How do you cover a protein surface that mixes exposed hydrophobic side chains with arginines and polar loops? Burying the nonpolar parts is favorable, but any charged group covered along with them loses water and needs a partner in return. That is the problem posed by this site on PhoE, a bacterial broad specificity phosphatase, and the binder here is an 83-residue helical miniprotein. All structures and binding outcomes below are computed, and none has been measured.

Target sequence: MGAIYLVRHGQASFGAAEYDALSALGVEQATRLGAALKQRGLRVDRVISGPMRRHRQTAEACLTAMDLPAVWDEQPGWKEYDHDEMIARFDPRLSDPATRLAHFAHEPDPRRAFQTMFERATERWIGGDHDADYAESWPAFNARVSTALRTLAASMAPSQNALVFTSGGPVAVVTADLLRVPQRDAARINRIVANASLTKVLYSERGLYLSTFNEHSYFEGERHKQLITYR

Starting binder: MSEDELIEILAKEFLEEALEIAREKGLWIAEEFIEDNLWGYARKQFKKIGGTGSADDFFEFYEKMKEYVLKVVKEEAEKLAKQ

In silico complex, binder last:
Amino acid sequence: MGAIYLVRHGQASFGAAEYDALSALGVEQATRLGAALKQRGLRVDRVISGPMRRHRQTAEACLTAMDLPAVWDEQPGWKEYDHDEMIARFDPRLSDPATRLAHFAHEPDPRRAFQTMFERATERWIGGDHDADYAESWPAFNARVSTALRTLAASMAPSQNALVFTSGGPVAVVTADLLRVPQRDAARINRIVANASLTKVLYSERGLYLSTFNEHSYFEGERHKQLITYR
Amino acid sequence: MSEDELIEILAKEFLEEALEIAREKGLWIAEEFIEDNLWGYARKQFKKIGGTGSADDFFEFYEKMKEYVLKVVKEEAEKLAKQ
Repeated sequence: MGAIYLVRHGQASFGAAEYDALSALGVEQATRLGAALKQRGLRVDRVISGPMRRHRQTAEACLTAMDLPAVWDEQPGWKEYDHDEMIARFDPRLSDPATRLAHFAHEPDPRRAFQTMFERATERWIGGDHDADYAESWPAFNARVSTALRTLAASMAPSQNALVFTSGGPVAVVTADLLRVPQRDAARINRIVANASLTKVLYSERGLYLSTFNEHSYFEGERHKQLITYR
Repeated sequence: MSEDELIEILAKEFLEEALEIAREKGLWIAEEFIEDNLWGYARKQFKKIGGTGSADDFFEFYEKMKEYVLKVVKEEAEKLAKQ
């Protein structure tokens, strides 16, 4: 029996437009994860990264801290869902990432107004009544991630370990599927997946099993709470 | 010089930028700027003053600097809201 470790990327920069790079804290999180995995003695046989810059940067920092070569197989199946499209289909006035935040400048609490909008956009995407509006519907996203996981598992020899650098969305989809939680509840799971957390999936001839969800013990401690983020 | 006075001196350049963002773009965006950038800035400042202690020493230094910067930025935002 072997294992596939899903890593949510380190904290991404808020930036003017989008998540496109790790923050300095995000690099620190990935480095501390790598140090913890090295101290644990984890032997890594396969390294996979999603195609996004924040996935690759997390992989580089983590592997460097493990004293491993910063090389991986890049697989589009581990890409995050397209939140720009999700928002644009919900409200076309918000389609331009460069001006999106300005629409909330007049609100008494702009951050809360943005969060409420994002929750409604997510509910629309997951709800099923509007699947034809999206280039990648919620079911299509689930199928892509499920296929990426099954394909990876099928390619692994017995008793190997893989690291997969990805995002909260894929982690939530895998977790919901393996626990047989309704897919509509995957958004609730996604909300609590910490940056640079570990989710461990066991594979064998008998199937796939969730072993650990959202481990971030290497960030726990009286003086380390600032290391725990969800961005 | 007290530790608090040192923190204020070392934070000055960062704080000036955060205050400008708060005035131009509001408190939320200034808070996100601080979240994105203060960790790296504080690491550089800590190194400049010969900070070579444990990781816990840096975390305490960072936390004090963040508390100070956030306090001043929030006070500025409140002042602007009264105008």

In the starting model, the binder's second helix supplies most of the contacts. Its Trp28 and Ile29 lie against a nonpolar patch around target Phe14 and Leu101. Next come binder Glu31, Glu32, Glu35 and Asp36, an acidic stretch facing target Arg111, Arg231 and the loop from Gln11 to Gly15. Binder Trp39 rests on the target helix bearing Ala24, Leu25 and Glu28. From the third helix, Asp56, Phe59 and Tyr62 meet the target segment from Arg223 to Leu227.

Each variant is made from, and compared with, the parent sequence, meaning the best design up to that point.

Note on p.Glu31Arg with p.Glu35Asn: predicted binding goes down sharply. In the parent, binder Glu31 forms a salt bridge with target Arg111, while Glu35 hydrogen bonds to target Gln11 and lies against Arg231. The variant has no reliable docked arrangement. An arginine facing Arg111 would repel it, and the shorter asparagine may not reach Gln11, but the two effects cannot be separated here.

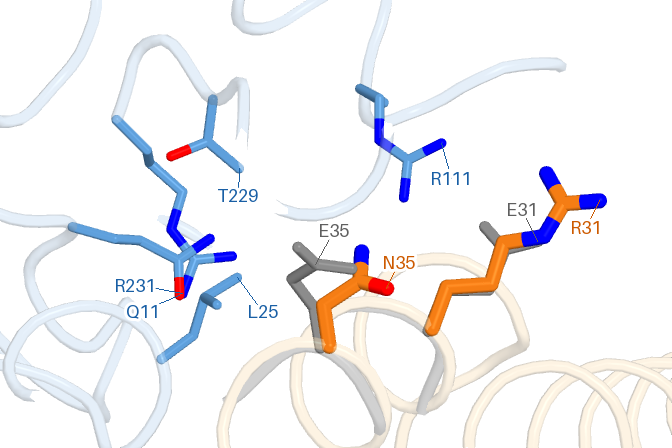
Binder p.Glu31Arg and p.Glu35Asn overlaid on the parent's pose near target Gln11, Arg111 and Arg231, with old side chains gray, new ones orange and target residues blue. Only one of the repeated predictions is pictured each time, with dashes for its possible hydrogen bonds; a bond that most other predictions lack is treated as absent in the text.

The p.Glu35Arg variant is expected to lose much of its affinity for the target. Its placement is uncertain, so there are no new contacts to read. The change removes the carboxylate that accepts a hydrogen bond from target Gln11 and puts a positive charge beside target Arg231, either of which could account for the loss.

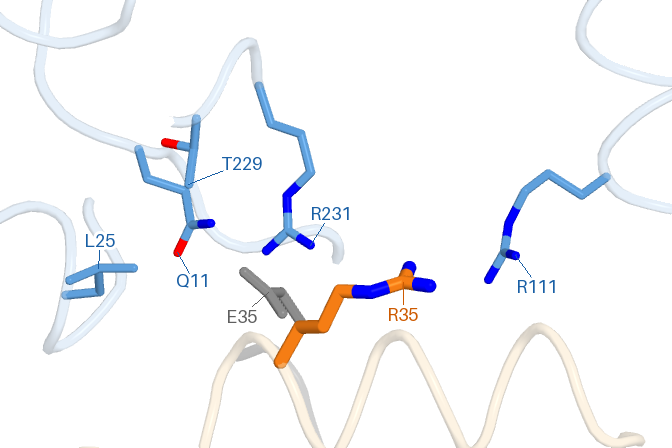
Binder p.Glu35Arg overlaid on the parent's pose, with target Gln11, Arg111 and Arg231.

Flag on p.Asn37Tyr: possible no-op for predicted affinity. Position 37 is on the binder's second helix, but neither side chain makes a consistent contact with the target, so the added ring has nothing there to cover. A backbone hydrogen bond appears between binder Phe59 and target Gln226 without any clear benefit, and the parent sequence stays.

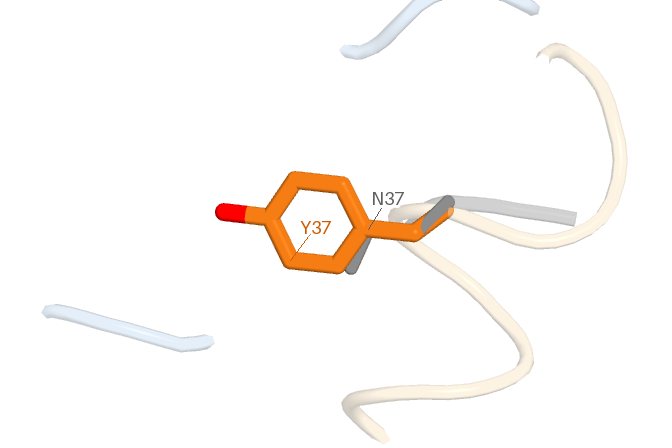
Binder p.Asn37Tyr, with no target residue near enough to draw.

For p.Ala55Pro on the target, the prediction is a probable wash. Binder Ala55, in the third helix, only grazes target Arg32, and proline does the same. Proline often disrupts helices, but it is probably tolerated here because the position lies near the start of one. The change is not kept.

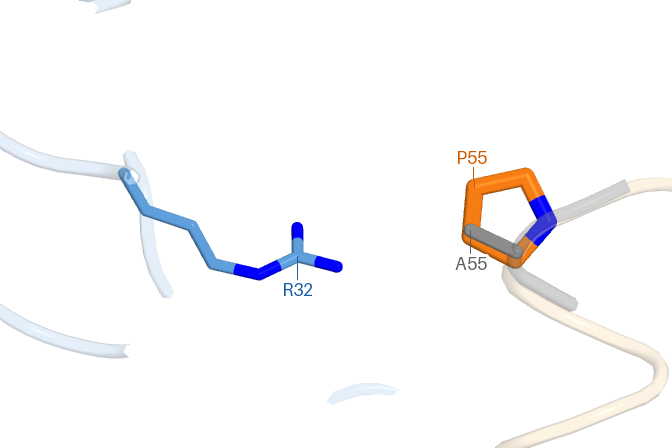
Binder p.Ala55Pro beside target Arg32.

The binder with p.Glu31Tyr is predicted to be a much weaker hit than the parent sequence. This time position 31 changes alone, and the model no longer settles on a binding mode. Tyrosine can stack against arginine, but it cannot supply the negative charge that glutamate offers target Arg111, which suggests that the salt bridge matters.

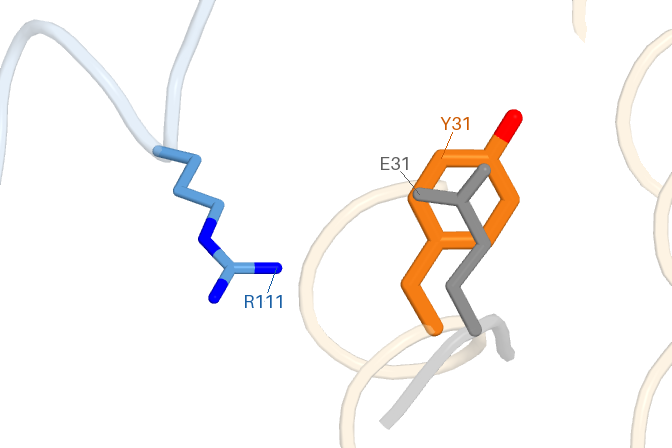
Binder p.Glu31Tyr beside target Arg111.

Note on p.Trp28Glu: computed binding goes down a long way. The binder's indole normally spreads across target Phe14, Leu101, Pro110, Arg111 and Phe114, and with glutamate there is no dependable pose. An acid might look attractive next to Arg111, but the rest of this patch is hydrophobic. The likely cost is losing a broad nonpolar surface and placing a charge where it is poorly solvated.

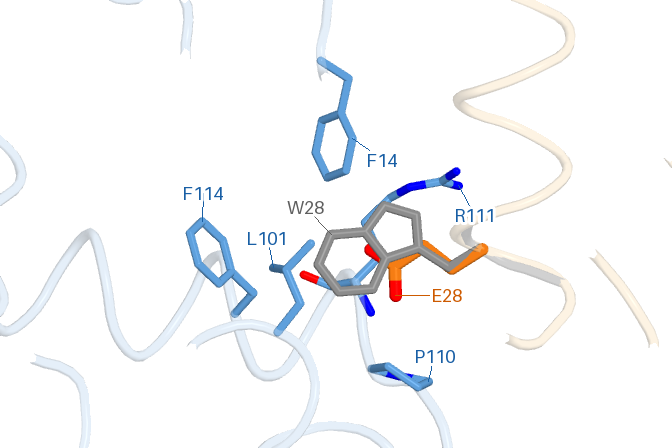
Binder p.Trp28Glu overlaid on the parent's pose among target Phe14, Leu101, Pro110, Arg111 and Phe114.

The variant with p.Glu31Asp and p.Arg43Tyr is predicted to lose affinity heavily. Its position on the target is unresolved. Aspartate keeps the charge of binder Glu31 but is one methylene shorter, so it may fall short of target Arg111. Binder Arg43 only brushes target Glu28, yet tyrosine there removes a favorable nearby charge. Either change, or both, could be responsible.

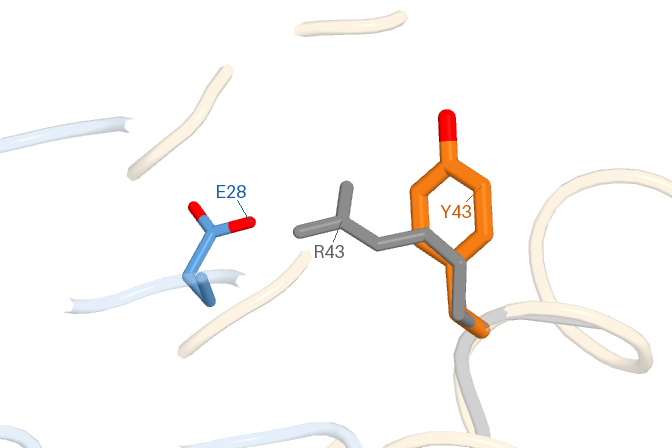
Binder p.Arg43Tyr overlaid on the parent's pose beside target Glu28.

Flag on p.Phe59Arg with p.Tyr68Lys: possible large loss of predicted affinity. Binder Phe59 nestles against target Arg223, His224 and Leu227, whereas Tyr68 has no regular contact with the target. The variant cannot be placed with confidence. Replacing the ring with a cation next to Arg223 is the obvious suspect, although the loss of Tyr68 could also affect the binder's own fold.

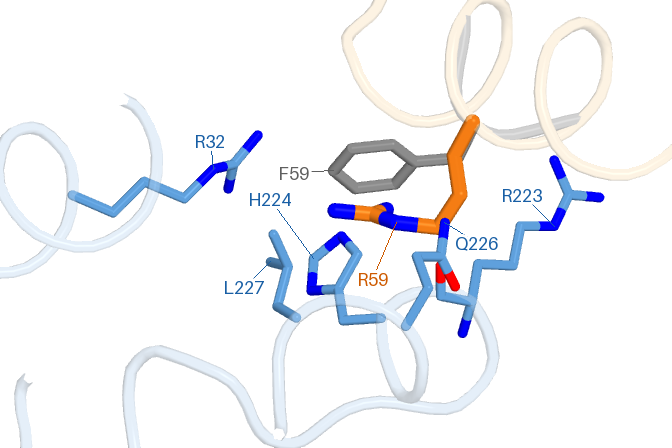
Binder p.Phe59Arg overlaid on the parent's pose, with target Arg223, His224 and Leu227.

For p.Gly40Phe with p.Phe59Met on the target, the model gives a probable impairment. Again no trustworthy pose emerges. Binder Gly40 sits just within reach of target Ala24, where a phenyl ring may be too bulky. Methionine keeps position 59 hydrophobic but lacks the flat face that phenylalanine presents to target Arg223, His224 and Leu227. The loss cannot be assigned to just one of them.

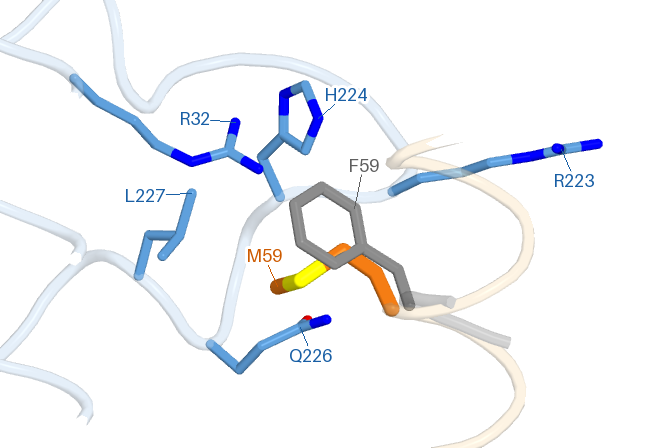
Binder p.Phe59Met, with target Arg223, His224 and Leu227.

The binder with p.Glu31Lys is modelled as a weaker hit than the parent sequence. Lysine puts a positive charge where the salt bridge to target Arg111 was, and the docking becomes uncertain. Neutral tyrosine does even worse, so the shared problem seems to be losing the well-placed carboxylate, more than repulsion as such.

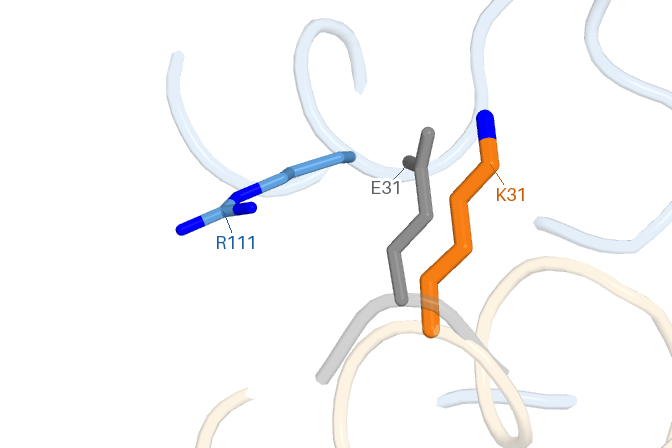
Binder p.Glu31Lys beside target Arg111.

Note on p.Ile29Met: predicted binding goes up. Both side chains contact target Phe14 and Leu101, so the partners alone do not explain the gain. Methionine is unbranched, more flexible and generally more comfortable in a helix than isoleucine, and it may fit the same patch more closely. This variant becomes the parent sequence.

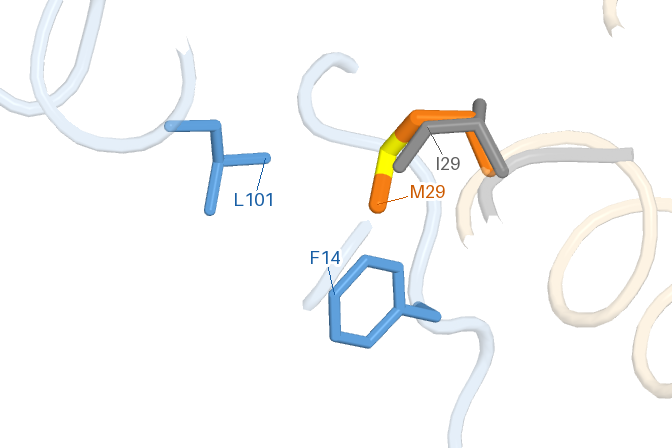
Binder p.Ile29Met against target Phe14 and Leu101.

The variant with p.Glu32Ala and p.Glu35Gln is expected to lose a great deal of affinity. Binder Glu32 lies against target Phe14 and forms salt bridges with both Arg111 and Arg231, which alanine cannot do. Glutamine at 35 could in principle still hydrogen bond to target Gln11, but the model finds no convincing pose. Removing two negative charges from this basic region is a plausible cause, with the share of each unknown.

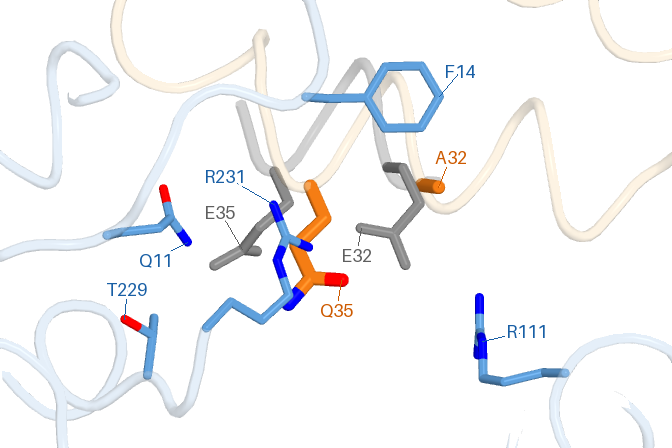
Binder p.Glu32Ala and p.Glu35Gln, with target Gln11, Phe14, Arg111 and Arg231.

Flag on p.Glu31Ile with p.Trp39Arg: possible steep drop in computed affinity. Isoleucine cannot pair with target Arg111, and arginine replaces the indole that covers target Ala24, Leu25, Glu28 and Leu227. Any attraction to Glu28 is evidently not enough to preserve a well-defined complex. Since changing binder Glu31 is costly by itself, this variant does not tell us how much Trp39 contributes.

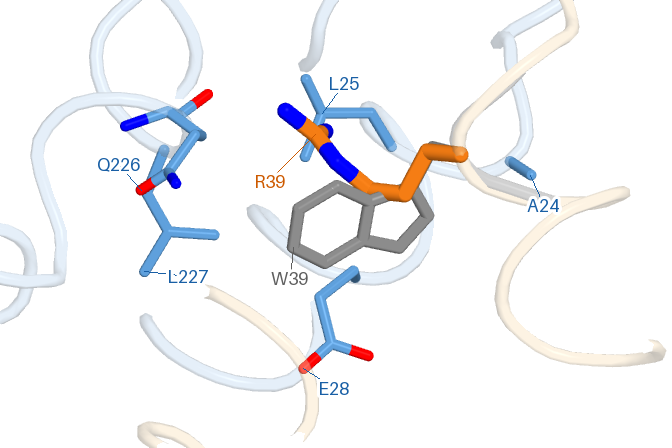
Binder p.Trp39Arg overlaid on the parent's pose, with target Ala24, Leu25, Glu28 and Leu227.

For p.Asp36Gly on the target, the prediction is a probable impairment. Binder Asp36 rests on target Ser13 and Phe14, hydrogen bonds to the backbone of Phe14 and Gly15, and forms a salt bridge with Arg231. Glycine keeps none of that and only skims target Gln11 and Ser23. Binder Trp28 also loses its contact with Phe14, and a new salt bridge from binder Asp56 to target Arg223 does not make up the difference. The aspartate appears to fasten the helix to this loop, and glycine may loosen the helix as well.

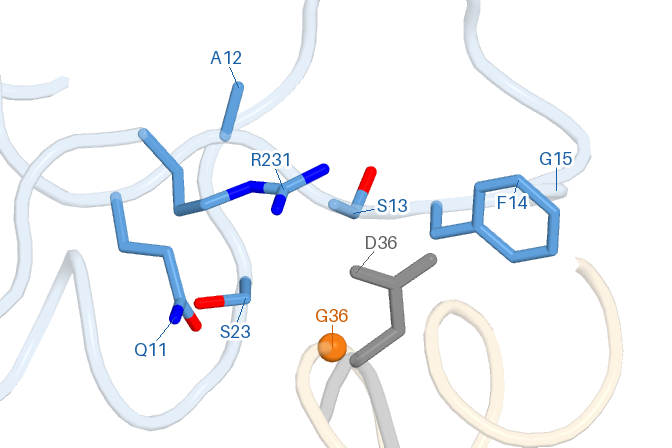
Binder p.Asp36Gly beside the target loop from Gln11 to Gly15, with Ser23 and Arg231.

The binder with p.Glu17Lys and p.Tyr62Phe is predicted to be a stronger hit than the parent sequence. Position 17, in the binder's first helix, has no persistent target contact with either side chain. At 62, phenylalanine lies against target Gln226 just as tyrosine does, so the hydroxyl seems dispensable. Binder Trp39 also gains a hydrogen bond to target Glu28. That may reflect a small shift in seating, but neither change can take the credit alone, and both pass into the parent sequence.

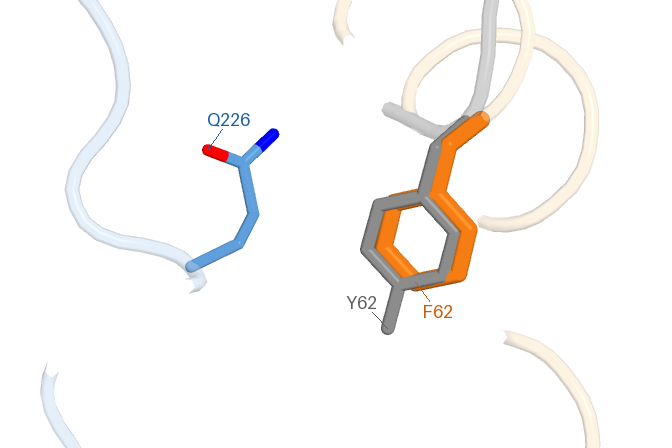
Binder p.Tyr62Phe beside target Gln226.

Note on p.Lys79Arg: predicted binding stays put. Near the far end of the binder's third helix, neither residue engages the target consistently. Exchanging one positive side chain for another there would be expected to do little, and the parent keeps its lysine.

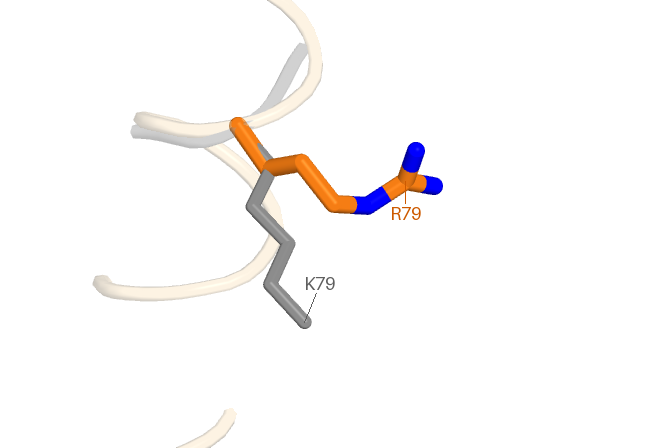
Binder p.Lys79Arg, with no target residue within drawing range.

The p.Ala55Asp variant is predicted to gain affinity for the target. Where binder Ala55 makes only glancing contact with target Arg32, aspartate forms a salt bridge. Proline at this position adds no charge and makes no real difference, so the ion pair is the likely source of the gain. Aspartate also tends to suit the first turn of a helix. The change is carried forward.

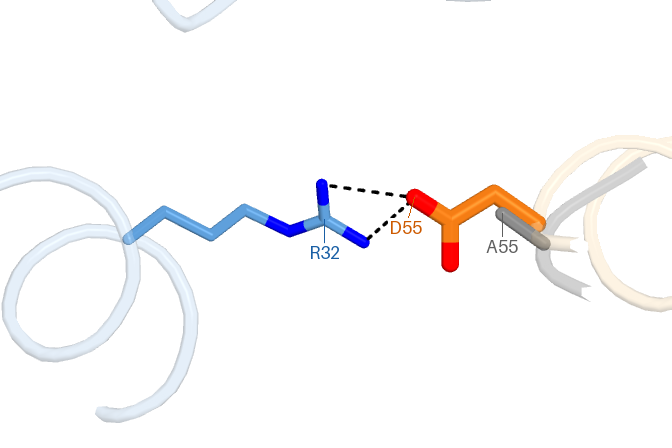
Binder p.Ala55Asp beside target Arg32.

The best design overall therefore carries p.Glu17Lys, p.Ile29Met, p.Ala55Asp and p.Tyr62Phe. It is predicted to bind far better than the starting binder, and its interface is modelled with confidence. In that model, binder Lys66 also hydrogen bonds to target Gln226, and binder Arg43 forms a salt bridge with target Glu28 while sitting close to the like charge of target Arg32.

Final binder: MSEDELIEILAKEFLEKALEIAREKGLWMAEEFIEDNLWGYARKQFKKIGGTGSDDDFFEFFEKMKEYVLKVVKEEAEKLAKQ

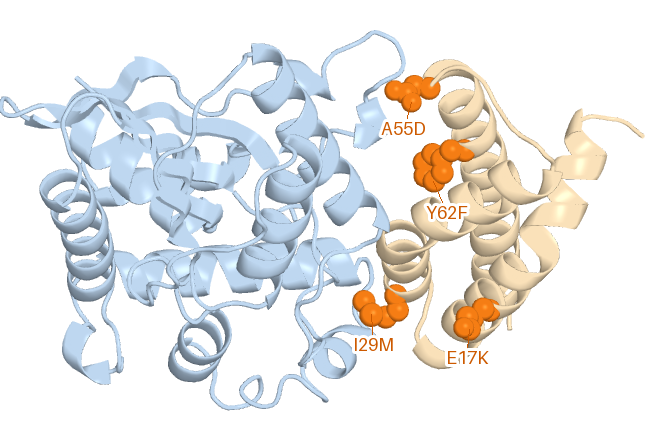
The final complex, with the target pale blue, the binder pale orange and the side chains that differ from the start as orange spheres.

For this target, the predictions favor an acidic helix face with hydrophobic residues at both ends. At one end, keep a large aromatic at binder position 28 for the patch formed by target Phe14, Leu101, Pro110 and Phe114, with methionine preferred to isoleucine at 29. In the middle, keep Glu31 for target Arg111, Glu35 for Gln11, and Asp36 for the Phe14 backbone and Arg231. Glu32, between the two target arginines, also looks worth keeping, as does Trp39 over target Leu25 and Leu227, though each is only changed alongside another residue.

On the binder's third helix, the predictions favor an aspartate at 55 to pair with target Arg32. They are also consistent with aromatic rings at 59 and 62 against the target's Arg223 to Leu227 segment, on the weaker evidence of paired changes. Avoid neutralizing or reversing the acidic stretch, putting a charge in place of Trp28, or cutting Asp36 back to glycine. Single changes away from the target, as at binder positions 37 and 79, offer little predicted benefit.